Refining a helical minibinder against a DUF2789 protein

A tyrosine on one of the target's helices stood at the middle of this site, with both helices of the binder lying against it. The target was a DUF2789 domain-containing protein from Parendozoicomonas, possibly just one domain of it, and the binder had 76 residues. All structures and effects described here came from computational prediction, and real binding may differ.

Target sequence: MHTSVHTLNELFSQLGLPSGDQDIHQFVKDHTLRPHTKLYKADFWTPSQSGFIKESWQDDSEWCQPIDYLDTLLRH

Starting binder: SREAEERENRLIPKELEIYKETVKIWKAAEEKIRKENKGLSEKEVMKLIKKALRAIMEEAKAEARRAQAQSAREAQ

In silico complex, binder last:
Amino acid sequence: MHTSVHTLNELFSQLGLPSGDQDIHQFVKDHTLRPHTKLYKADFWTPSQSGFIKESWQDDSEWCQPIDYLDTLLRH
Amino acid sequence: SREAEERENRLIPKELEIYKETVKIWKAAEEKIRKENKGLSEKEVMKLIKKALRAIMEEAKAEARRAQAQSAREAQ
């Protein structure tokens, strides 16, 4: 249901990425989004990852919250 | 030192801790909204829940930005 809110760890696992807290921290340290780049357009995603992020955002899915938060973390 | 770096890498970064707490706040808010609005349809309850989630997420993102700014200062 759209009322569920997933953790960042679950998002990373869904994307097929290492999903522990230290893995997520390292990911955020290693990648930065420019102010004008939409998250799904970032060049470090695979096409599958990019598509999942884009569709989750468009569908207002239960993944929107951790995706939105990750977007914020990457703009450092 | 290498040991200090390894200890830092094992700590949960503040911005990740913020999101974990935010999920807890969201679940509590959802429960309260459903309890206080039992006479509403699921669609109407979901609208209230999503509105609360937006407010909760905006605060979480603001707090995460502050935590990242603090970390950047400490790294100089």

That tyrosine was the target's Y69. From the binder's first helix, E15 and Y19 met it, while L16 and K20 lay near the target's D21 and W26 covered its V5. The binder's second helix ran past the target's D60, Q65, D68 and T72.

The first candidate, Y19->F, was predicted to bind far more weakly than the start. The binder's Y19 had nestled among the target's T7, L8, P66 and Y69 and made a hydrogen bond to the backbone of H6. With phenylalanine, the complex could not be modelled reliably. Only the hydroxyl had been removed, suggesting that it anchored the ring by satisfying a backbone group in an otherwise greasy pocket.

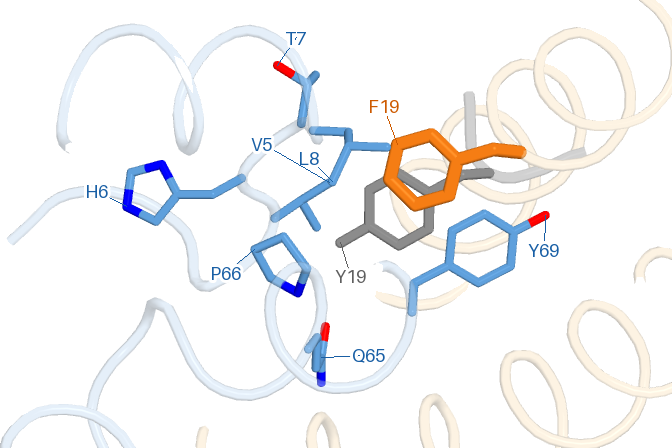
Y19->F among the target's H6, T7, L8, P66 and Y69, with the old side chain gray, the new one orange and target residues blue. In every panel, a dashed line is a polar contact in that particular model; the text goes by what most predictions agree on, which may be fewer bonds.

W26->M was predicted to improve binding. Tryptophan had touched the target's V5, whereas methionine reached both V5 and Q65. The binder's L53 lost those same partners, but its V23 settled against the target's V5 and T7. A slim, flexible side chain probably let the first helix sit more snugly against this loop. This became the best design so far.

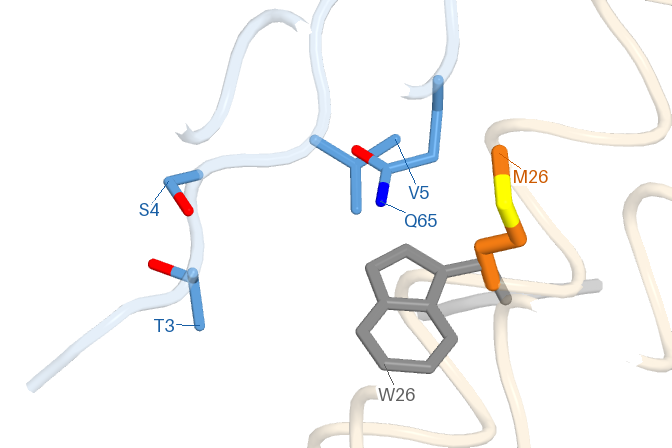
W26->M beside the target's V5 and Q65.

With A64->L, predicted affinity was essentially unchanged. On the binder's second helix, leucine extended alanine's contact with the target's Y69 to T72 and L73, while the binder's Q68 gave up its packing against L73. There was room for bulk but apparently no net reward, and alanine stayed.

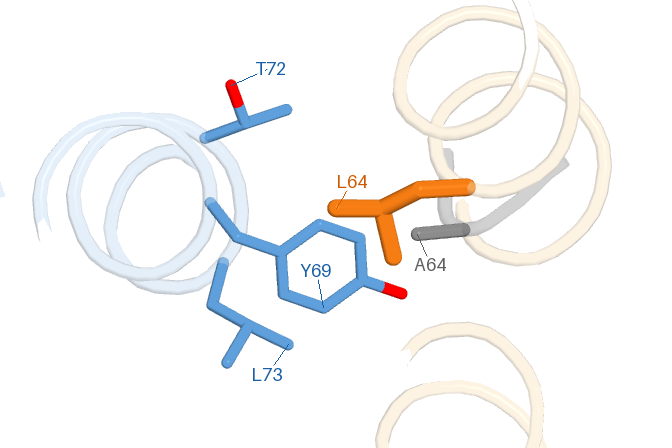
A64->L beside the target's Y69, T72 and L73.

The pair E15->S/A60->Q underperformed badly in silico. Serine kept the binder's backbone hydrogen bond to the target's Y69 but no longer reached L73. On the second helix, A60 had only grazed Y69, and glutamine found no lasting partner. Lost cover over L73 and a larger polar group near Y69 were both plausible costs, but the two swaps could not be separated.

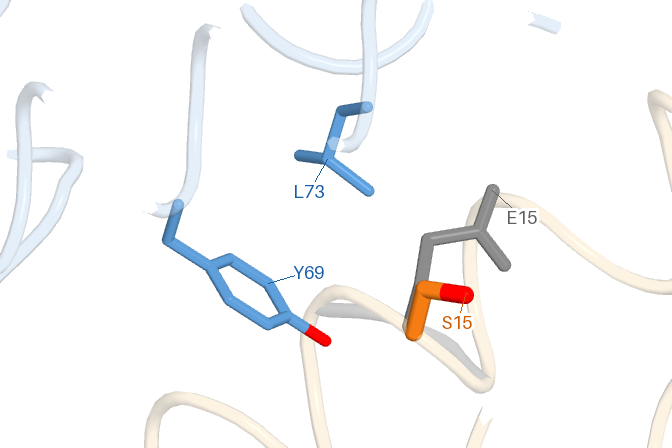
E15->S beside the target's Y69 and L73.

Predicted affinity was lower with Y19->L. Leucine still touched the target's L8 and Y69, but lost T7, P66 and the hydrogen bond to H6, and the binder's K50 lost its salt bridge to the target's D60. Hydrophobic character alone seemed insufficient in this pocket. The contacts did not explain why leucine fared less badly than phenylalanine.

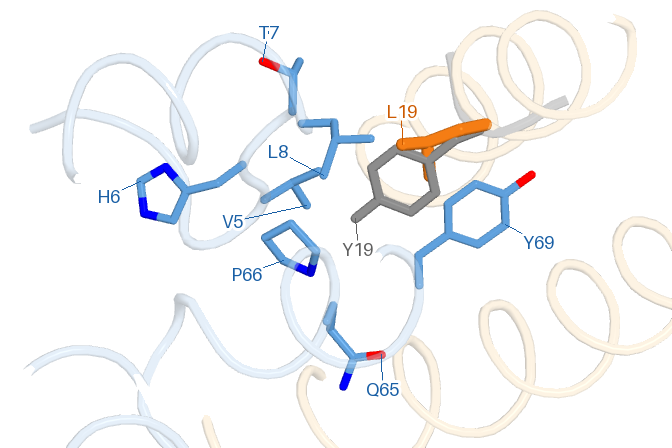
Y19->L among the target's H6, T7, L8, P66 and Y69.

V23->Q was predicted to impair binding. Glutamine kept valine's contacts with the target's V5 and T7 and even added a hydrogen bond to the V5 backbone. Perhaps that bond did not repay the cost of stripping water from an amide and fixing a flexible side chain in a spot suited to a compact, nonpolar one.

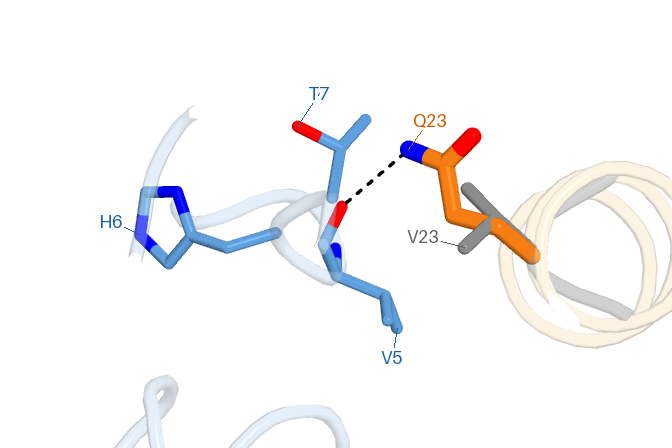
V23->Q against the target's V5, H6 and T7.

The candidate carrying M26->Q was predicted to bind more weakly than the best design so far. Glutamine held on to the target's V5 but not Q65, and the binder's second helix traded contacts, with R65 and Q68 leaving the target's T72 and L73. Since glutamine is about as long as methionine, its polarity was the likelier problem.

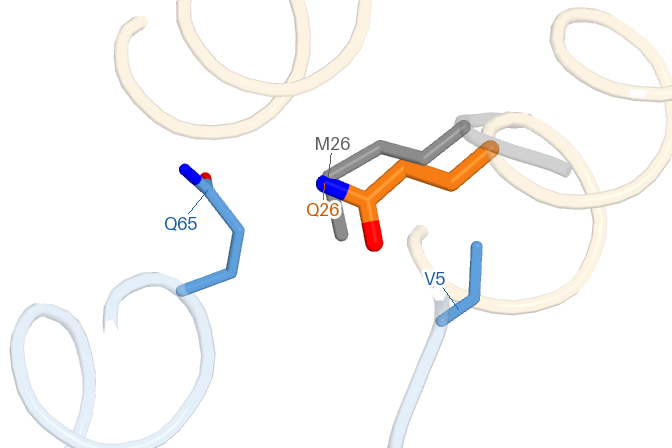
M26->Q beside the target's V5 and Q65.

For N9->Y/L16->E, predicted affinity was much lower. In the best design so far, the binder's N9 made a hydrogen bond to the target's K29, and L16 rested against D21, I24 and H25. No trustworthy arrangement emerged after the swaps. Putting a carboxylate between an aspartate and an isoleucine looked unfavorable, although the bulky tyrosine may also have contributed.

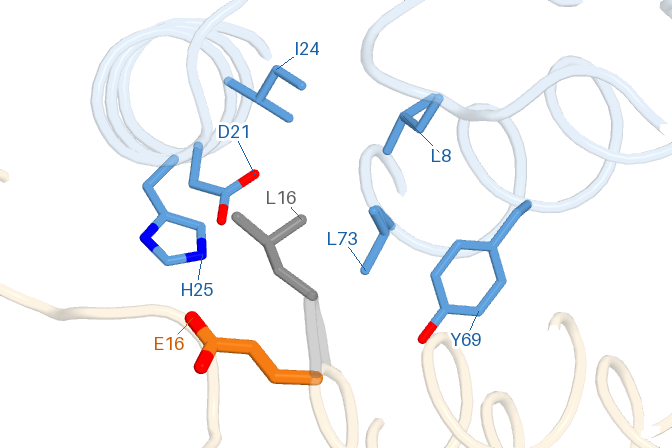
L16->E near the target's D21, I24 and H25.

Y19->I/M26->L was predicted to impair binding severely, and it too left the binder's position uncertain. Isoleucine could not supply Y19's hydrogen bond to the target's H6, and branched leucine might not follow methionine's path between V5 and Q65. The earlier swaps at position 19 made isoleucine the main suspect, but leucine at 26 was never tested alone.

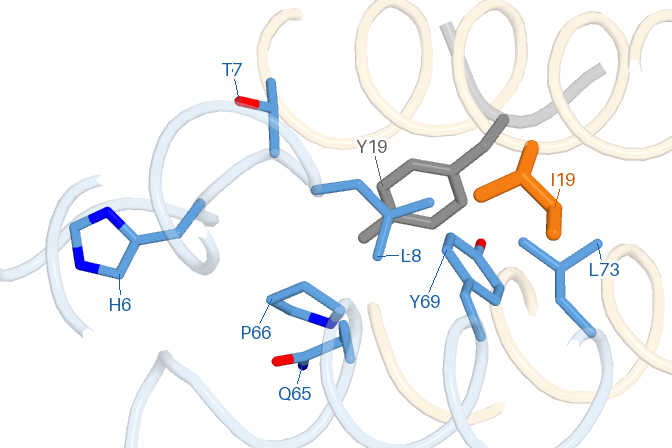
Y19->I among the target's H6, T7, L8, P66 and Y69.

K50->R made no appreciable difference in silico. Arginine preserved the salt bridge from the binder's second helix to the target's D60, though not lysine's close packing against it. Either positive side chain seemed to serve, and lysine was retained.

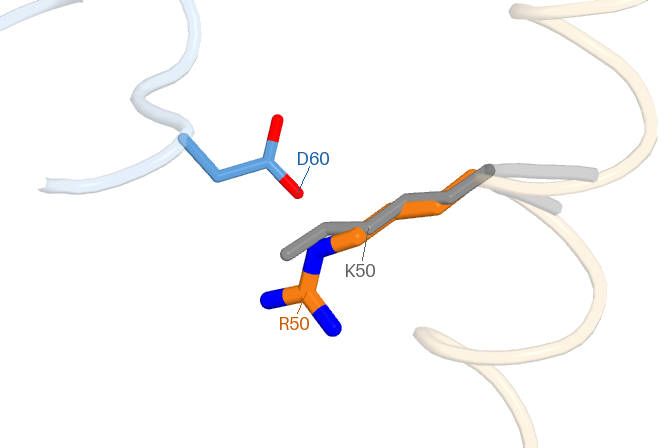
K50->R opposite the target's D60.

N9->S left predicted affinity about where it was. The shorter serine lost asparagine's hydrogen bond to the target's K29 and made no stable contact in its place. That bond was probably worth little, as is common at an interface's edge, where water competes. Asparagine remained.

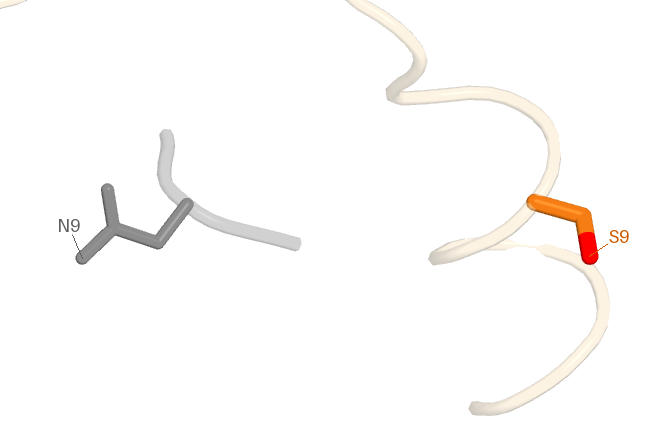
N9->S, with the old binder laid onto the new pose and no target residue near enough to draw.

With I18->L, the binder was predicted to bind about as tightly as before. Both isomers merely brushed the target's Y69, and contact with its D21 passed from the binder's L16 to I12. Branching seemed to matter little at so marginal a position, and the swap was not kept.

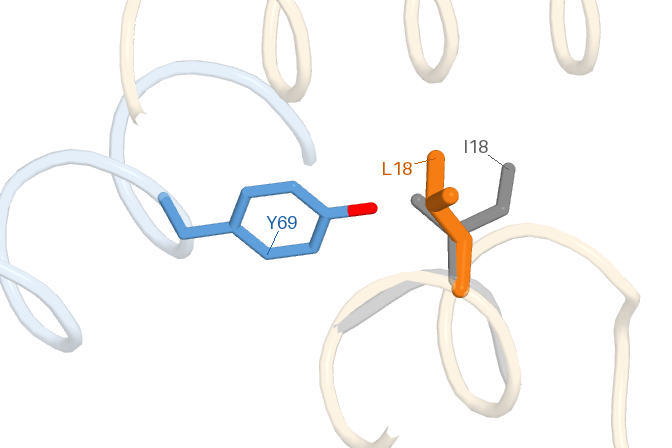
I18->L near the target's Y69.

E15->M outperformed the best design so far in silico and took its place. Like glutamate, methionine made the backbone hydrogen bond to the target's Y69 and lay against L73, but it presumably suited those hydrophobic neighbors better without a charge. The surroundings changed too. The binder's E5 gained a salt bridge to the target's K29 and its E8 reached H76, while its L16 drew away from D21 and I24.

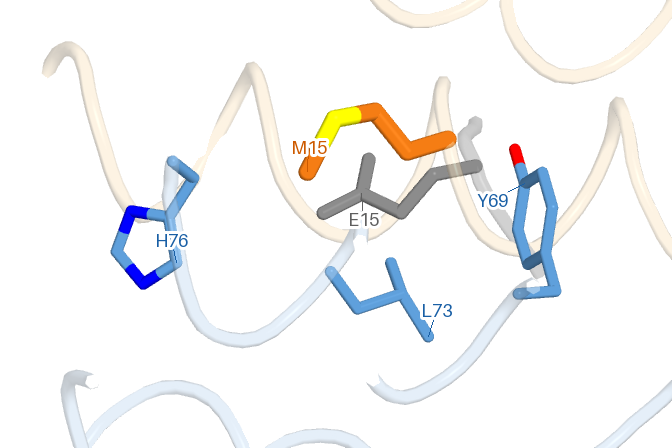
E15->M beside the target's Y69, L73 and H76.

R34->Q had no clear effect on predicted binding. Arginine had only skimmed the target's H2, and glutamine was just as loosely placed near M1 and H2. The target's N-terminal tip seemed indifferent to this charge, so arginine stayed.

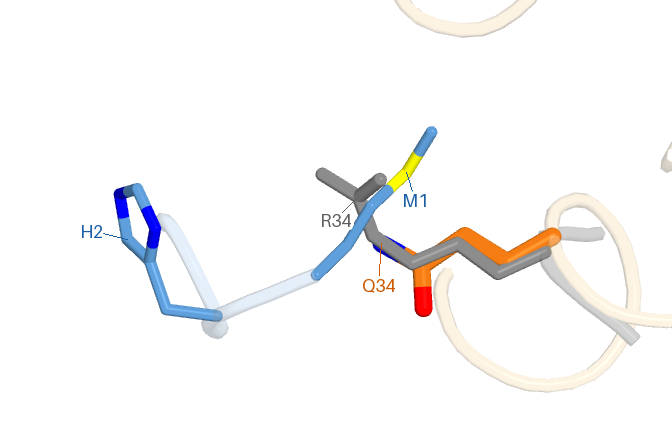
R34->Q near the target's M1 and H2.

Predicted affinity also held level with E30->R. Glutamate's hydrogen bonds to the side chain and backbone of the target's S4 gave way to an arginine resting against T3, and the binder's L16 regained the target's I24. These changes may have offset each other, or the loop's edge may simply have tolerated either charge. Glutamate was kept.

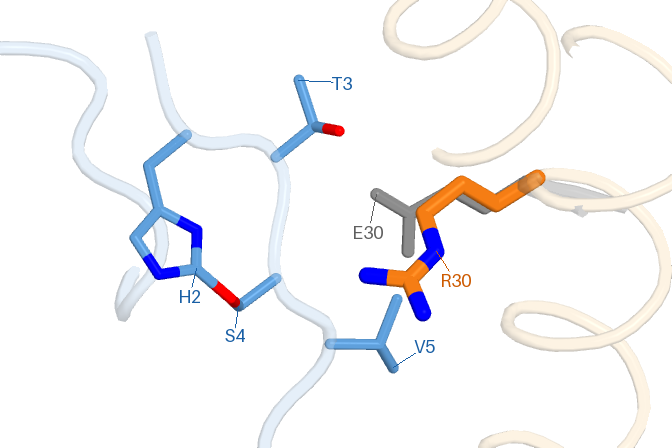
E30->R beside the target's H2, T3, S4 and V5.

The pair P13->N/Q68->M was predicted to bind more tightly, and both swaps were adopted. Proline had leaned against the target's H25, whereas asparagine formed a hydrogen bond with it. Methionine on the second helix kept glutamine's contact with the target's H76, which the binder's L11 and I12 now also touched in place of its E8 packing there. Removing a helix-straining proline or building a nonpolar cradle for H76 could each have helped, and neither swap could be credited alone.

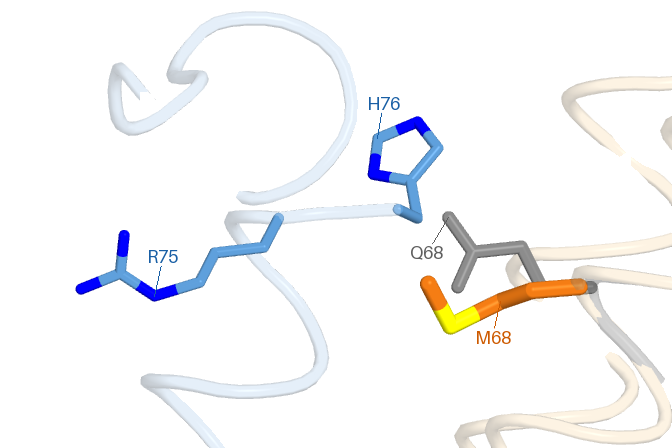
Q68->M beside the target's R75 and H76.

That candidate was the best overall. It carried P13->N/E15->M/W26->M/Q68->M, had a confidently modelled interface, and was predicted to bind far more tightly than the start.

Final binder: SREAEERENRLINKMLEIYKETVKIMKAAEEKIRKENKGLSEKEVMKLIKKALRAIMEEAKAEARRAMAQSAREAQ

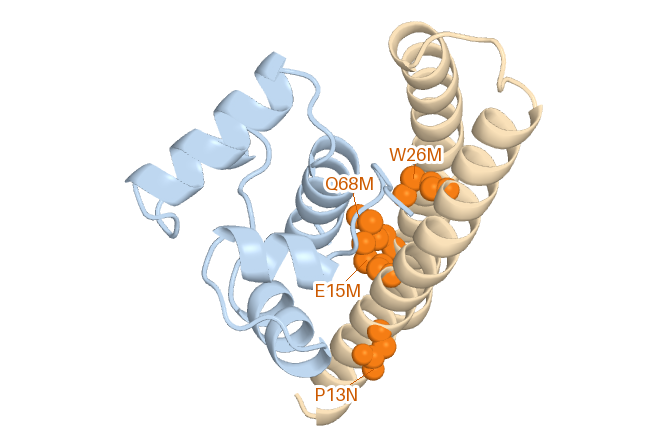
The whole final complex, with the target pale blue, the binder pale orange and side chains that differ from the start as orange spheres.

Above all, the predictions favored a tyrosine at binder position 19, filling the pocket formed by the target's T7, L8, P66 and Y69 and bonding to the H6 backbone. Around it they favored nonpolar side chains: methionine at 15 against the target's L73, valine at 23 by its T7, and methionine at 26 between its V5 and Q65. Leucine at 16, asparagine at 13 near the target's H25 and methionine at 68 near its H76 belonged to the best design, but were varied only in pairs. The binder's lysines 20, 50 and 61 matched the target's D21, D60 and D68, though their charge was never itself tested. Positions 9, 18, 30, 34 and 64 tolerated the single swaps tried without gain. What the predictions disfavored was replacing Y19, putting a polar amide at 23 or 26 and, less certainly, shortening residue 15 or placing an acid at 16.